# Mutating a minibinder against HPr

The target was the phosphocarrier protein HPr from Halobacteria.

Target sequence: MAAKSATVVVEHETGLHARPASMFVQTASKFETDISVRKAGGETEVDAKSSIAVLSLGVGPDEEIVITADGNDGEQAVERLVELVRNDFDLDT

Starting binder sequence: MPPEDKILTEKLGDAISEGAMAIQKGDKAAQKKKAKQIKKYLKKFLQKGLMTRKQYDDNIDALDKAFDYKALQLVFDFAINYADNN

Predicted starting complex, target first:
Amino acid sequence: MAAKSATVVVEHETGLHARPASMFVQTASKFETDISVRKAGGETEVDAKSSIAVLSLGVGPDEEIVITADGNDGEQAVERLVELVRNDFDLDT
Amino acid sequence: MPPEDKILTEKLGDAISEGAMAIQKGDKAAQKKKAKQIKKYLKKFLQKGLMTRKQYDDNIDALDKAFDYKALQLVFDFAINYADNN
């Protein structure tokens, strides 16, 4: 099965830290597939299901991340995480 | 949440992120600096009554055992839960 990837800009004023990081990880954790994330310009790829690993990337505001998932749920996982990031980590209100 | 408590929570969050980056980079000096900073903030949470003695002791014990992702995860869980409920 082919891996699915997407690039998205983190516009949130905190970047991918604090509550945004927690929400990203919680969302990623709902999928059984392996999900990884890296900064678009970086080589360090981390487990999207680990809060501290995500924090270690140091993603600031207006920086791009690349989300990669493989397996049967991969496309759905990537789409859901991209949606979360594009909505500025603002859940349904 | 009072503005002073919001600032304290944000500073703790920043220190956790910087600590995680320091671990990822293998920067031992930065790790020691952030460990001290995190403990300082946790003591302020305790002194203000925003954290129970048990929560404080558990977090300090974890940080003292090893400055690693497991210890930082415990502190991060406290910070997020506090922010969500206040």
């Amino acid at each position: 099965m082919a891996a699915k990837s997407a690039t998205v800009v983190v516009e949130h004023e905190t970047g991918l830290h604090a509550r945004p990081a927690s929400m990203f990880v919680q969302t990623a954790s709902k999928f059984e597939t392996d999900i990884s994330v890296r900064k678009a310009g970086g080589e360090t790829e981390v487990d999207a299901k680990s809060s501290i690993a995500v924090l270690s990337l140091g993603v600031g505001p207006d920086e791009e991340i690349v989300i990669t998932a493989d397996g049967n749920d991969g496309e759905q996982a990537v789409e859901r995480l991209v949606e979360l990031v594009r909505n500025d980590f603002d859940l349904d209100t | 949440m009072p503005p002073e408590d919001k600032i304290l929570t944000e500073k703790l969050g920043d220190a956790i992120s910087e600590g995680a980056m320091a671990i990822q980079k293998g920067d031992k000096a930065a790790q020691k600096k952030k460990a001290k900073q995190i403990k300082k903030y946790l003591k302020k949470f305790l002194q203000k009554g925003l954290m129970t003695r048990k929560q404080y002791d558990d977090n300090i014990d974890a940080l003292d055992k090893a400055f690693d992702y497991k210890a930082l995860q415990l502190v991060f869980d406290f910070a997020i839960n506090y922010a969500d409920n206040n």

All structures and changes in binding described here are computational predictions, not experimental observations.

## The contacts around target S56 and R19

Round 1 applied Y69→F to the starting design, the first parent sequence. On binder helix 4, Y69 lay against target I52 and A53 and formed a hydrogen bond with target S56. The variant ranked lower. F69 kept the nonpolar contacts but lacked the bonding hydroxyl. Binder Q24 gained a hydrogen bond to target S56, while binder S17 lost one to target H17, an exchange that was probably unfavorable in this sequence.

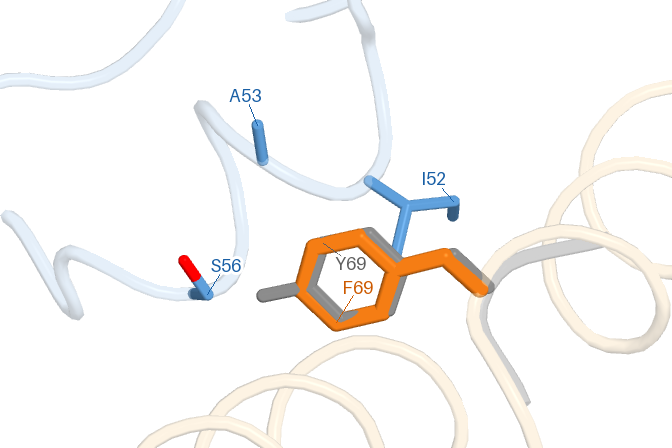
Y69→F is shown with the old side chain in gray, the new one in orange, and target I52, A53 and S56 in blue. Throughout, dashed lines are the polar contacts of just the one model drawn; the text counts only contacts that most of the models share.

Round 2 combined Q24→A + A35→E + Y69→F. Q24 on helix 1 shared target S56 with Y69, whereas A35 on helix 2 had no lasting target contact. The combination scored below the parent sequence. A24 scarcely reached target S56, E35 made no steady contact, and F69 retained target I52 and A53. Removing both polar groups beside the target serine may have left it without a good partner.

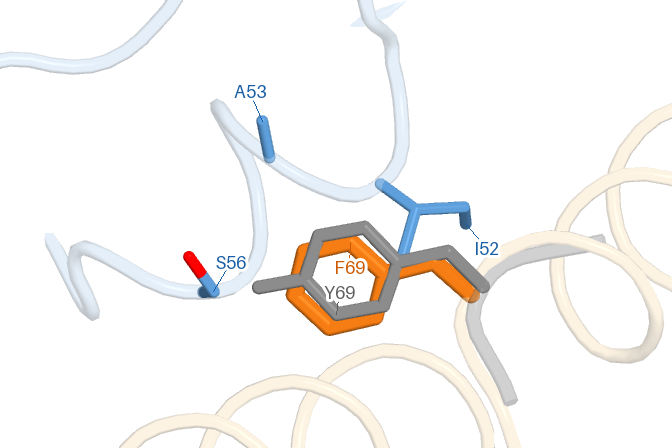
Y69→F is shown beside target I52, A53 and S56.

Round 3 introduced I16→V + I80→M + D84→E. I16 on helix 1 grazed target I52 and L55. On helix 4, I80 rested on target A18 and S22, and D84 formed a salt bridge with target R19. The result was inferior by the score. V16 behaved much as before, but M80 lost target S22 and E84 lost the salt bridge. Glutamate has the same charge as aspartate, so its extra length may have misplaced that charge.

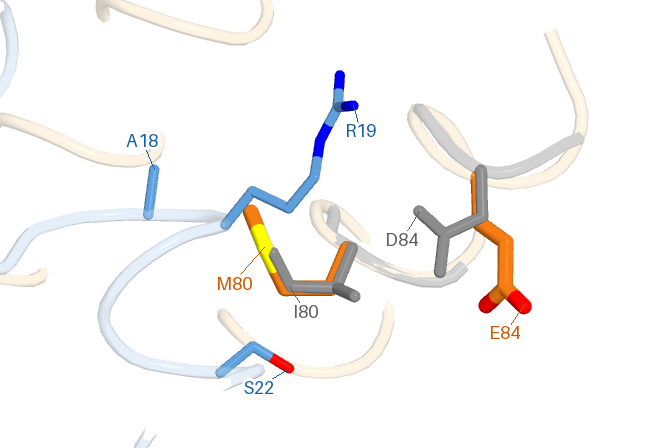
I80→M + D84→E appear with target A18, R19 and S22.

Round 4 tested S17→A + Y69→F + Q73→E. Binder S17 on helix 1 was hydrogen-bonded to target H17, as Y69 was to target S56, and Q73 on helix 4 leaned on target I52. This design ranked worse. A17 touched target H17 and L55, and F69 touched target I52, A53 and S56, but both original hydrogen bonds were gone and E73 only skimmed target I52. A new bond from binder Q24 to target S56 apparently did not compensate.

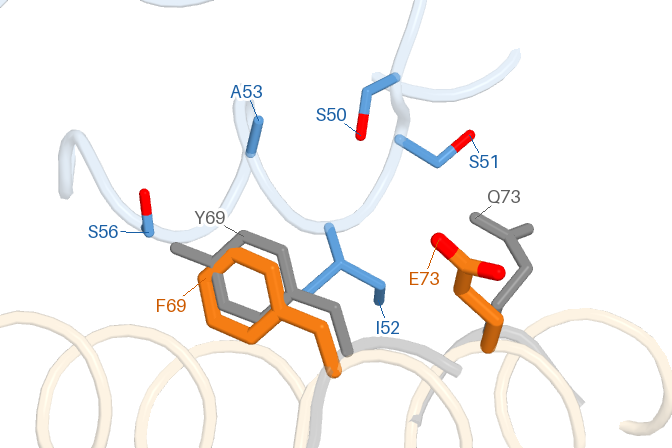
Y69→F + Q73→E are drawn with target S50, S51, I52, A53 and S56.

## The nonpolar surface at target A18, I52 and L55

Round 5 made the mutations A20→L + Q73→L + I80→W. A20 on helix 1 sat against target L55 and S56, Q73 against target I52, and I80 against target A18 and S22. The variant scored far below the parent sequence, and no reliable bound structure emerged. Leucine at 20 or tryptophan at 80 may have been too bulky for a close fit, although the effects could not be separated.

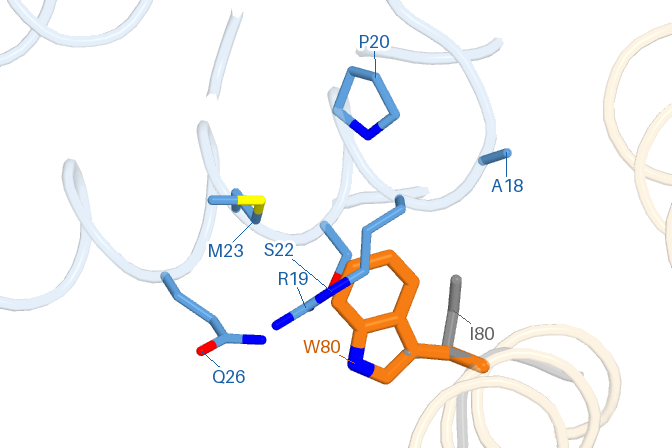
I80→W is overlaid on the parent's pose, with target A18, R19, P20, S22, M23 and Q26.

Round 6 brought together I16→V + Y69→L + F76→W. I16 lightly touched target I52 and L55, and Y69 met target I52, A53 and S56. F76 on helix 4 nestled among target A18, S22, S51, I52 and L55. This was expected to be a much weaker binder, and its placement on HPr was uncertain. Tryptophan plausibly overfilled the space that phenylalanine occupied, though losing the ring at 69 could also have mattered.

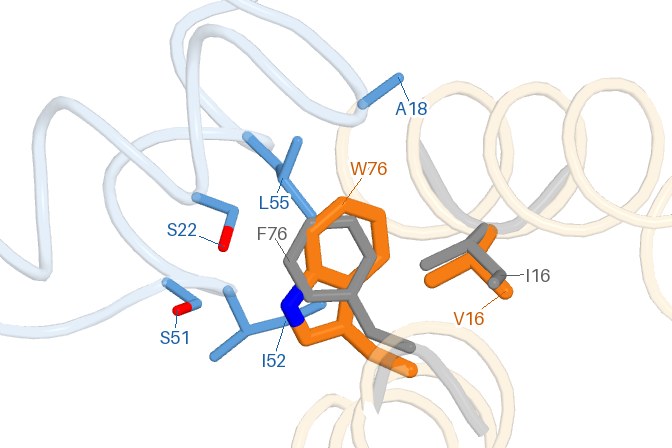
F76→W + I16→V are shown with target A18, S22, S51, I52 and L55.

## Binder helix 2 and the polar contacts at target S56 and H17

Round 7 made the single mutation K34→Q on helix 2, where the lysine had no persistent contact with HPr. The variant ranked higher and became the parent sequence. Q34 had no steady contact either. The mutation removed a positive charge, but the interface contacts did not explain the gain.

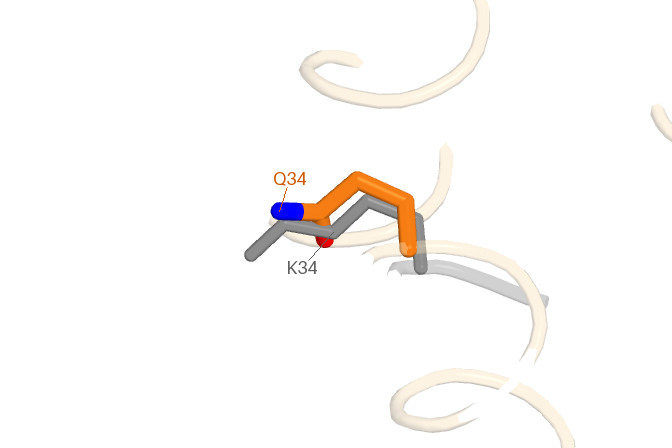
K34→Q is shown with no target residue near enough to be drawn.

Round 8 applied Y69→F to the parent sequence carrying Q34, in which the tyrosine still covered target I52 and A53 and bonded to target S56. It scored below that parent. F69 touched the same target residues, and binder Q24 took up a hydrogen bond to the serine. As in round 1, the tyrosine hydroxyl seemed worth keeping when nothing else changed.

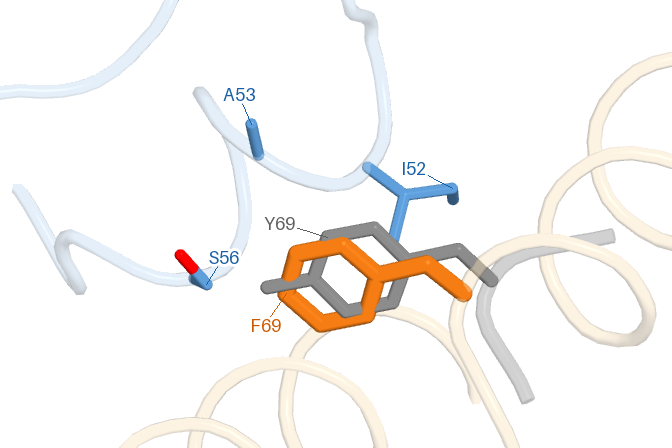
Y69→F appears next to target I52, A53 and S56.

Round 9 tested S17→K, replacing the binder serine that touched and hydrogen-bonded to target H17. The mutant was predicted to be a weaker binder. K17 lay against the histidine without bonding to it, and binder D14 formed a hydrogen bond there instead. A long, flexible lysine may have suited this site less well than a short serine, at least as a lone change.

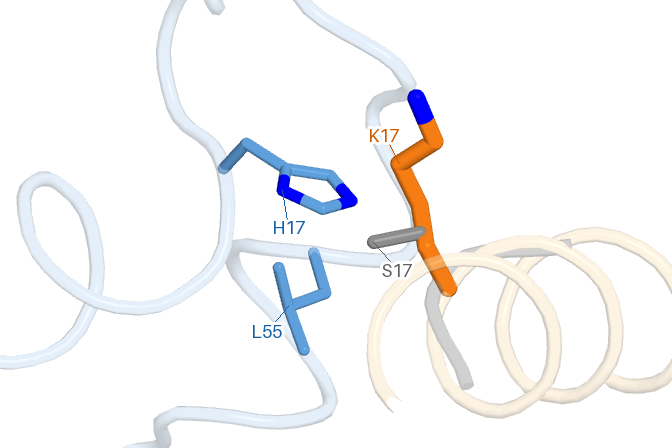
S17→K is drawn with target H17 and L55.

## The packing along target I52 to G58

Round 10 altered helix 4 with Y69→N + L72→V + A83→M. Y69 engaged target I52, A53 and S56, L72 pressed on target I52, and A83 just reached target R19. The design ranked far lower. N69 kept only target I52, which V72 also touched, and M83 met target A18. Binder F76 lost its contact with target I52, suggesting that the smaller side chains had loosened the hydrophobic cluster around that isoleucine.

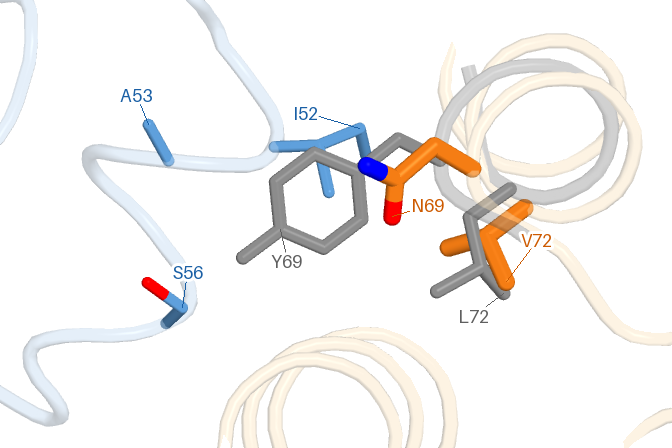
Y69→N + L72→V are shown with target I52, A53 and S56.

Round 11 introduced L72→E + Q73→E + A83→S. L72 and Q73 both bordered target I52, while A83 brushed target R19. The variant was greatly inferior by the score and could not be placed on the target with confidence. Burying carboxylates against a nonpolar side chain is costly because they must shed water, so the glutamates were a likely cause.

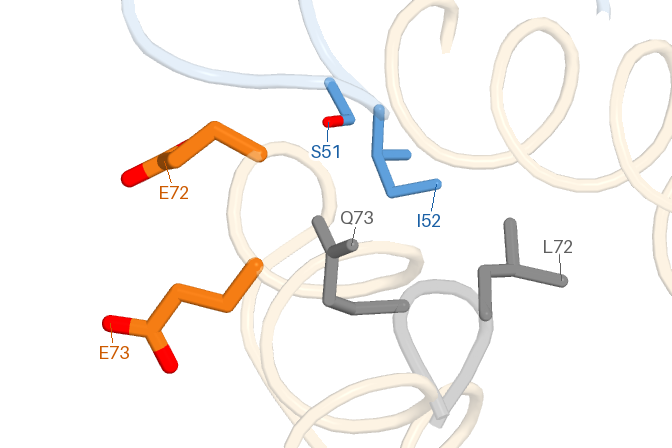
Q73→E + L72→E are superimposed on the parent's pose, beside target S51 and I52.

Round 12 changed only A20→K, at the alanine tucked against target L55 and S56. It ranked far worse, with no dependable binding geometry. Here the loss could be assigned to one mutation. There was probably no room for a long, charged side chain, a reading consistent with the leucine variant in round 5.

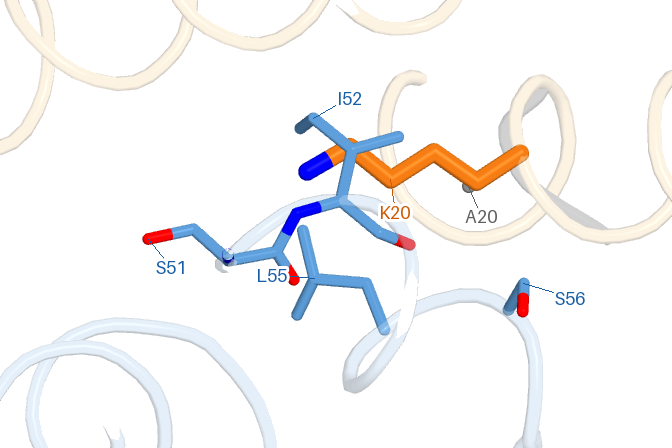
A20→K is laid over the parent's pose, with target S51, I52, L55 and S56.

Round 13 combined M21→A + Y69→L + Q73→K. M21 on helix 1 covered target S56 and G58, Y69 contacted target I52, A53 and S56, and Q73 adjoined target I52. A much weaker binder was predicted, and the arrangement of the complex remained uncertain. Lost packing at 21 and 69 and a new charge near the target isoleucine could each have contributed.

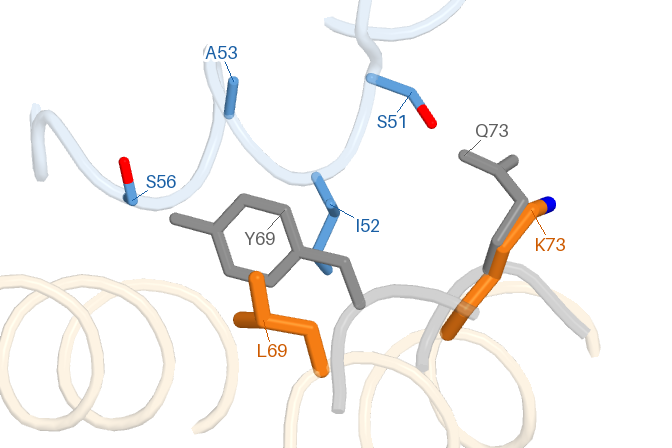
Y69→L + Q73→K appear with target S51, I52, A53 and S56.

## The target-facing sides of helices 1 and 4

Round 14 tested G13→L + S17→K + Y69→F. G13 on helix 1 had no stable target contact, while S17 and Y69 bonded to target H17 and S56, respectively. The combination scored above the parent sequence and replaced it. L13 grazed target H17 and A18, K17 rested on target H17, and F69 kept target I52 and A53. Binder D14 and Q24 took over the hydrogen bonds to target H17 and S56, and binder I80 lost target S22.

S17→K and Y69→F had each ranked lower alone, so their context evidently mattered. Leucine favors a helix more than glycine does and may have steadied helix 1. However, G13→L was never tested alone, and the gain could be credited only to the combination.

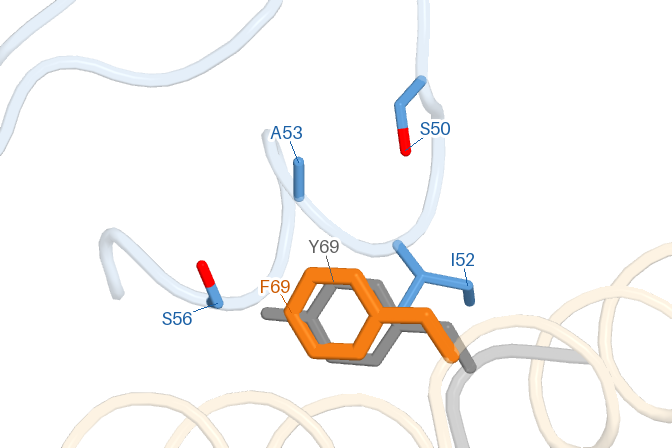
Y69→F is shown with target S50, I52, A53 and S56.

Round 15 applied F69→M + Q73→G + D84→E to the new parent sequence. F69 lay on target I52 and A53, Q73 touched target I52, and D84 paired with target R19. The variant ranked worse. M69 lost target A53, G73 hardly met target I52, and E84 only brushed target R19 and S22. Thinner packing and the missing salt bridge probably both counted, and glycine may also have destabilized helix 4.

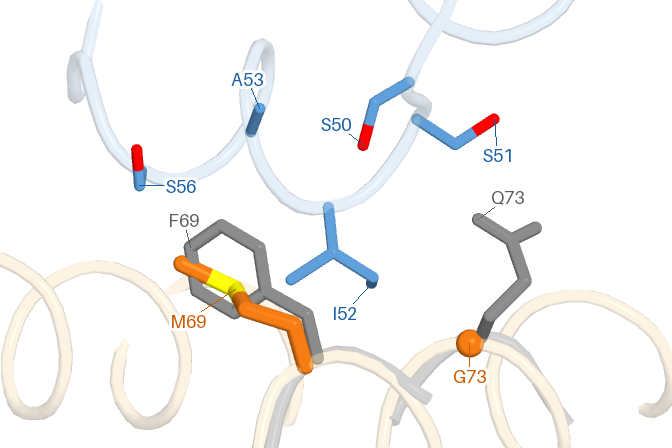
F69→M + Q73→G are drawn with target S50, S51, I52, A53 and S56.

Round 16 introduced A20→Y + I80→W + D84→W. A20 fitted against target L55 and S56, I80 touched target A18, and D84 held the salt bridge to target R19. This design scored far below the parent sequence and yielded no trustworthy complex. The large rings probably crowded the interface, and tryptophan at 84 could not supply the negative charge.

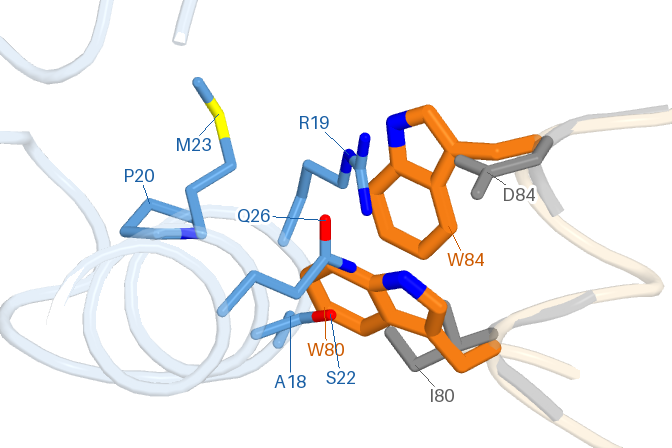
I80→W + D84→W are overlaid on the parent's pose, with target A18, R19, P20, S22, M23 and Q26.

## The interface as a whole

The best design came from round 14 and carried G13→L + S17→K + K34→Q + Y69→F. It ranked higher than the starting design, and its interface was predicted with confidence.

Final binder sequence: MPPEDKILTEKLLDAIKEGAMAIQKGDKAAQKKQAKQIKKYLKKFLQKGLMTRKQYDDNIDALDKAFDFKALQLVFDFAINYADNN

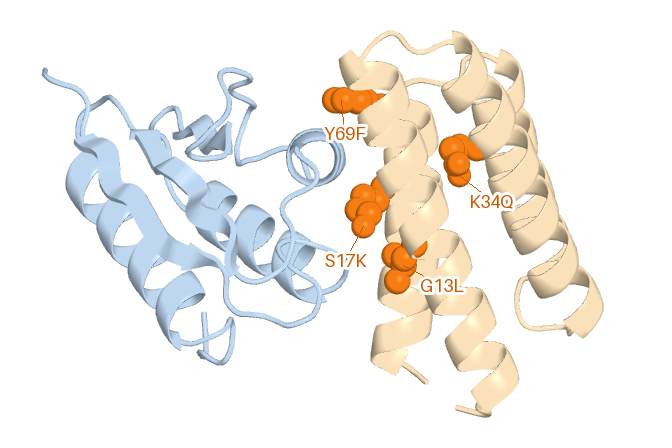
The final complex is shown with the target in pale blue, the binder in pale orange, and the side chains changed from the start as orange spheres.

The predictions favored a closely fitted, largely nonpolar face on binder helix 4. F76 lay among target A18, S22, S51, I52 and L55, with binder I80 alongside on target A18. An aromatic ring at 69, leucine at 72 and uncharged glutamine at 73 surrounded target I52. On helix 1, the favored design kept a small alanine at 20 against target L55 and S56, and methionine at 21 over target S56 and G58.

Around this core, the predictions favored aspartate at 84 for target R19, since neither glutamate variant kept the salt bridge. Target H17 and S56 had hydrogen-bond partners in binder S17 and Y69 at first, and in binder D14 and Q24 at the end. K17 and F69 were favored only together and with L13, while the benefit of Q34 remained unexplained.

The clearest single change to avoid was lysine at 20. Combined mutations also argued, less directly, against other large residues there, tryptophan at 76 or 80, nonaromatic residues at 69, and charges at 72 or 73.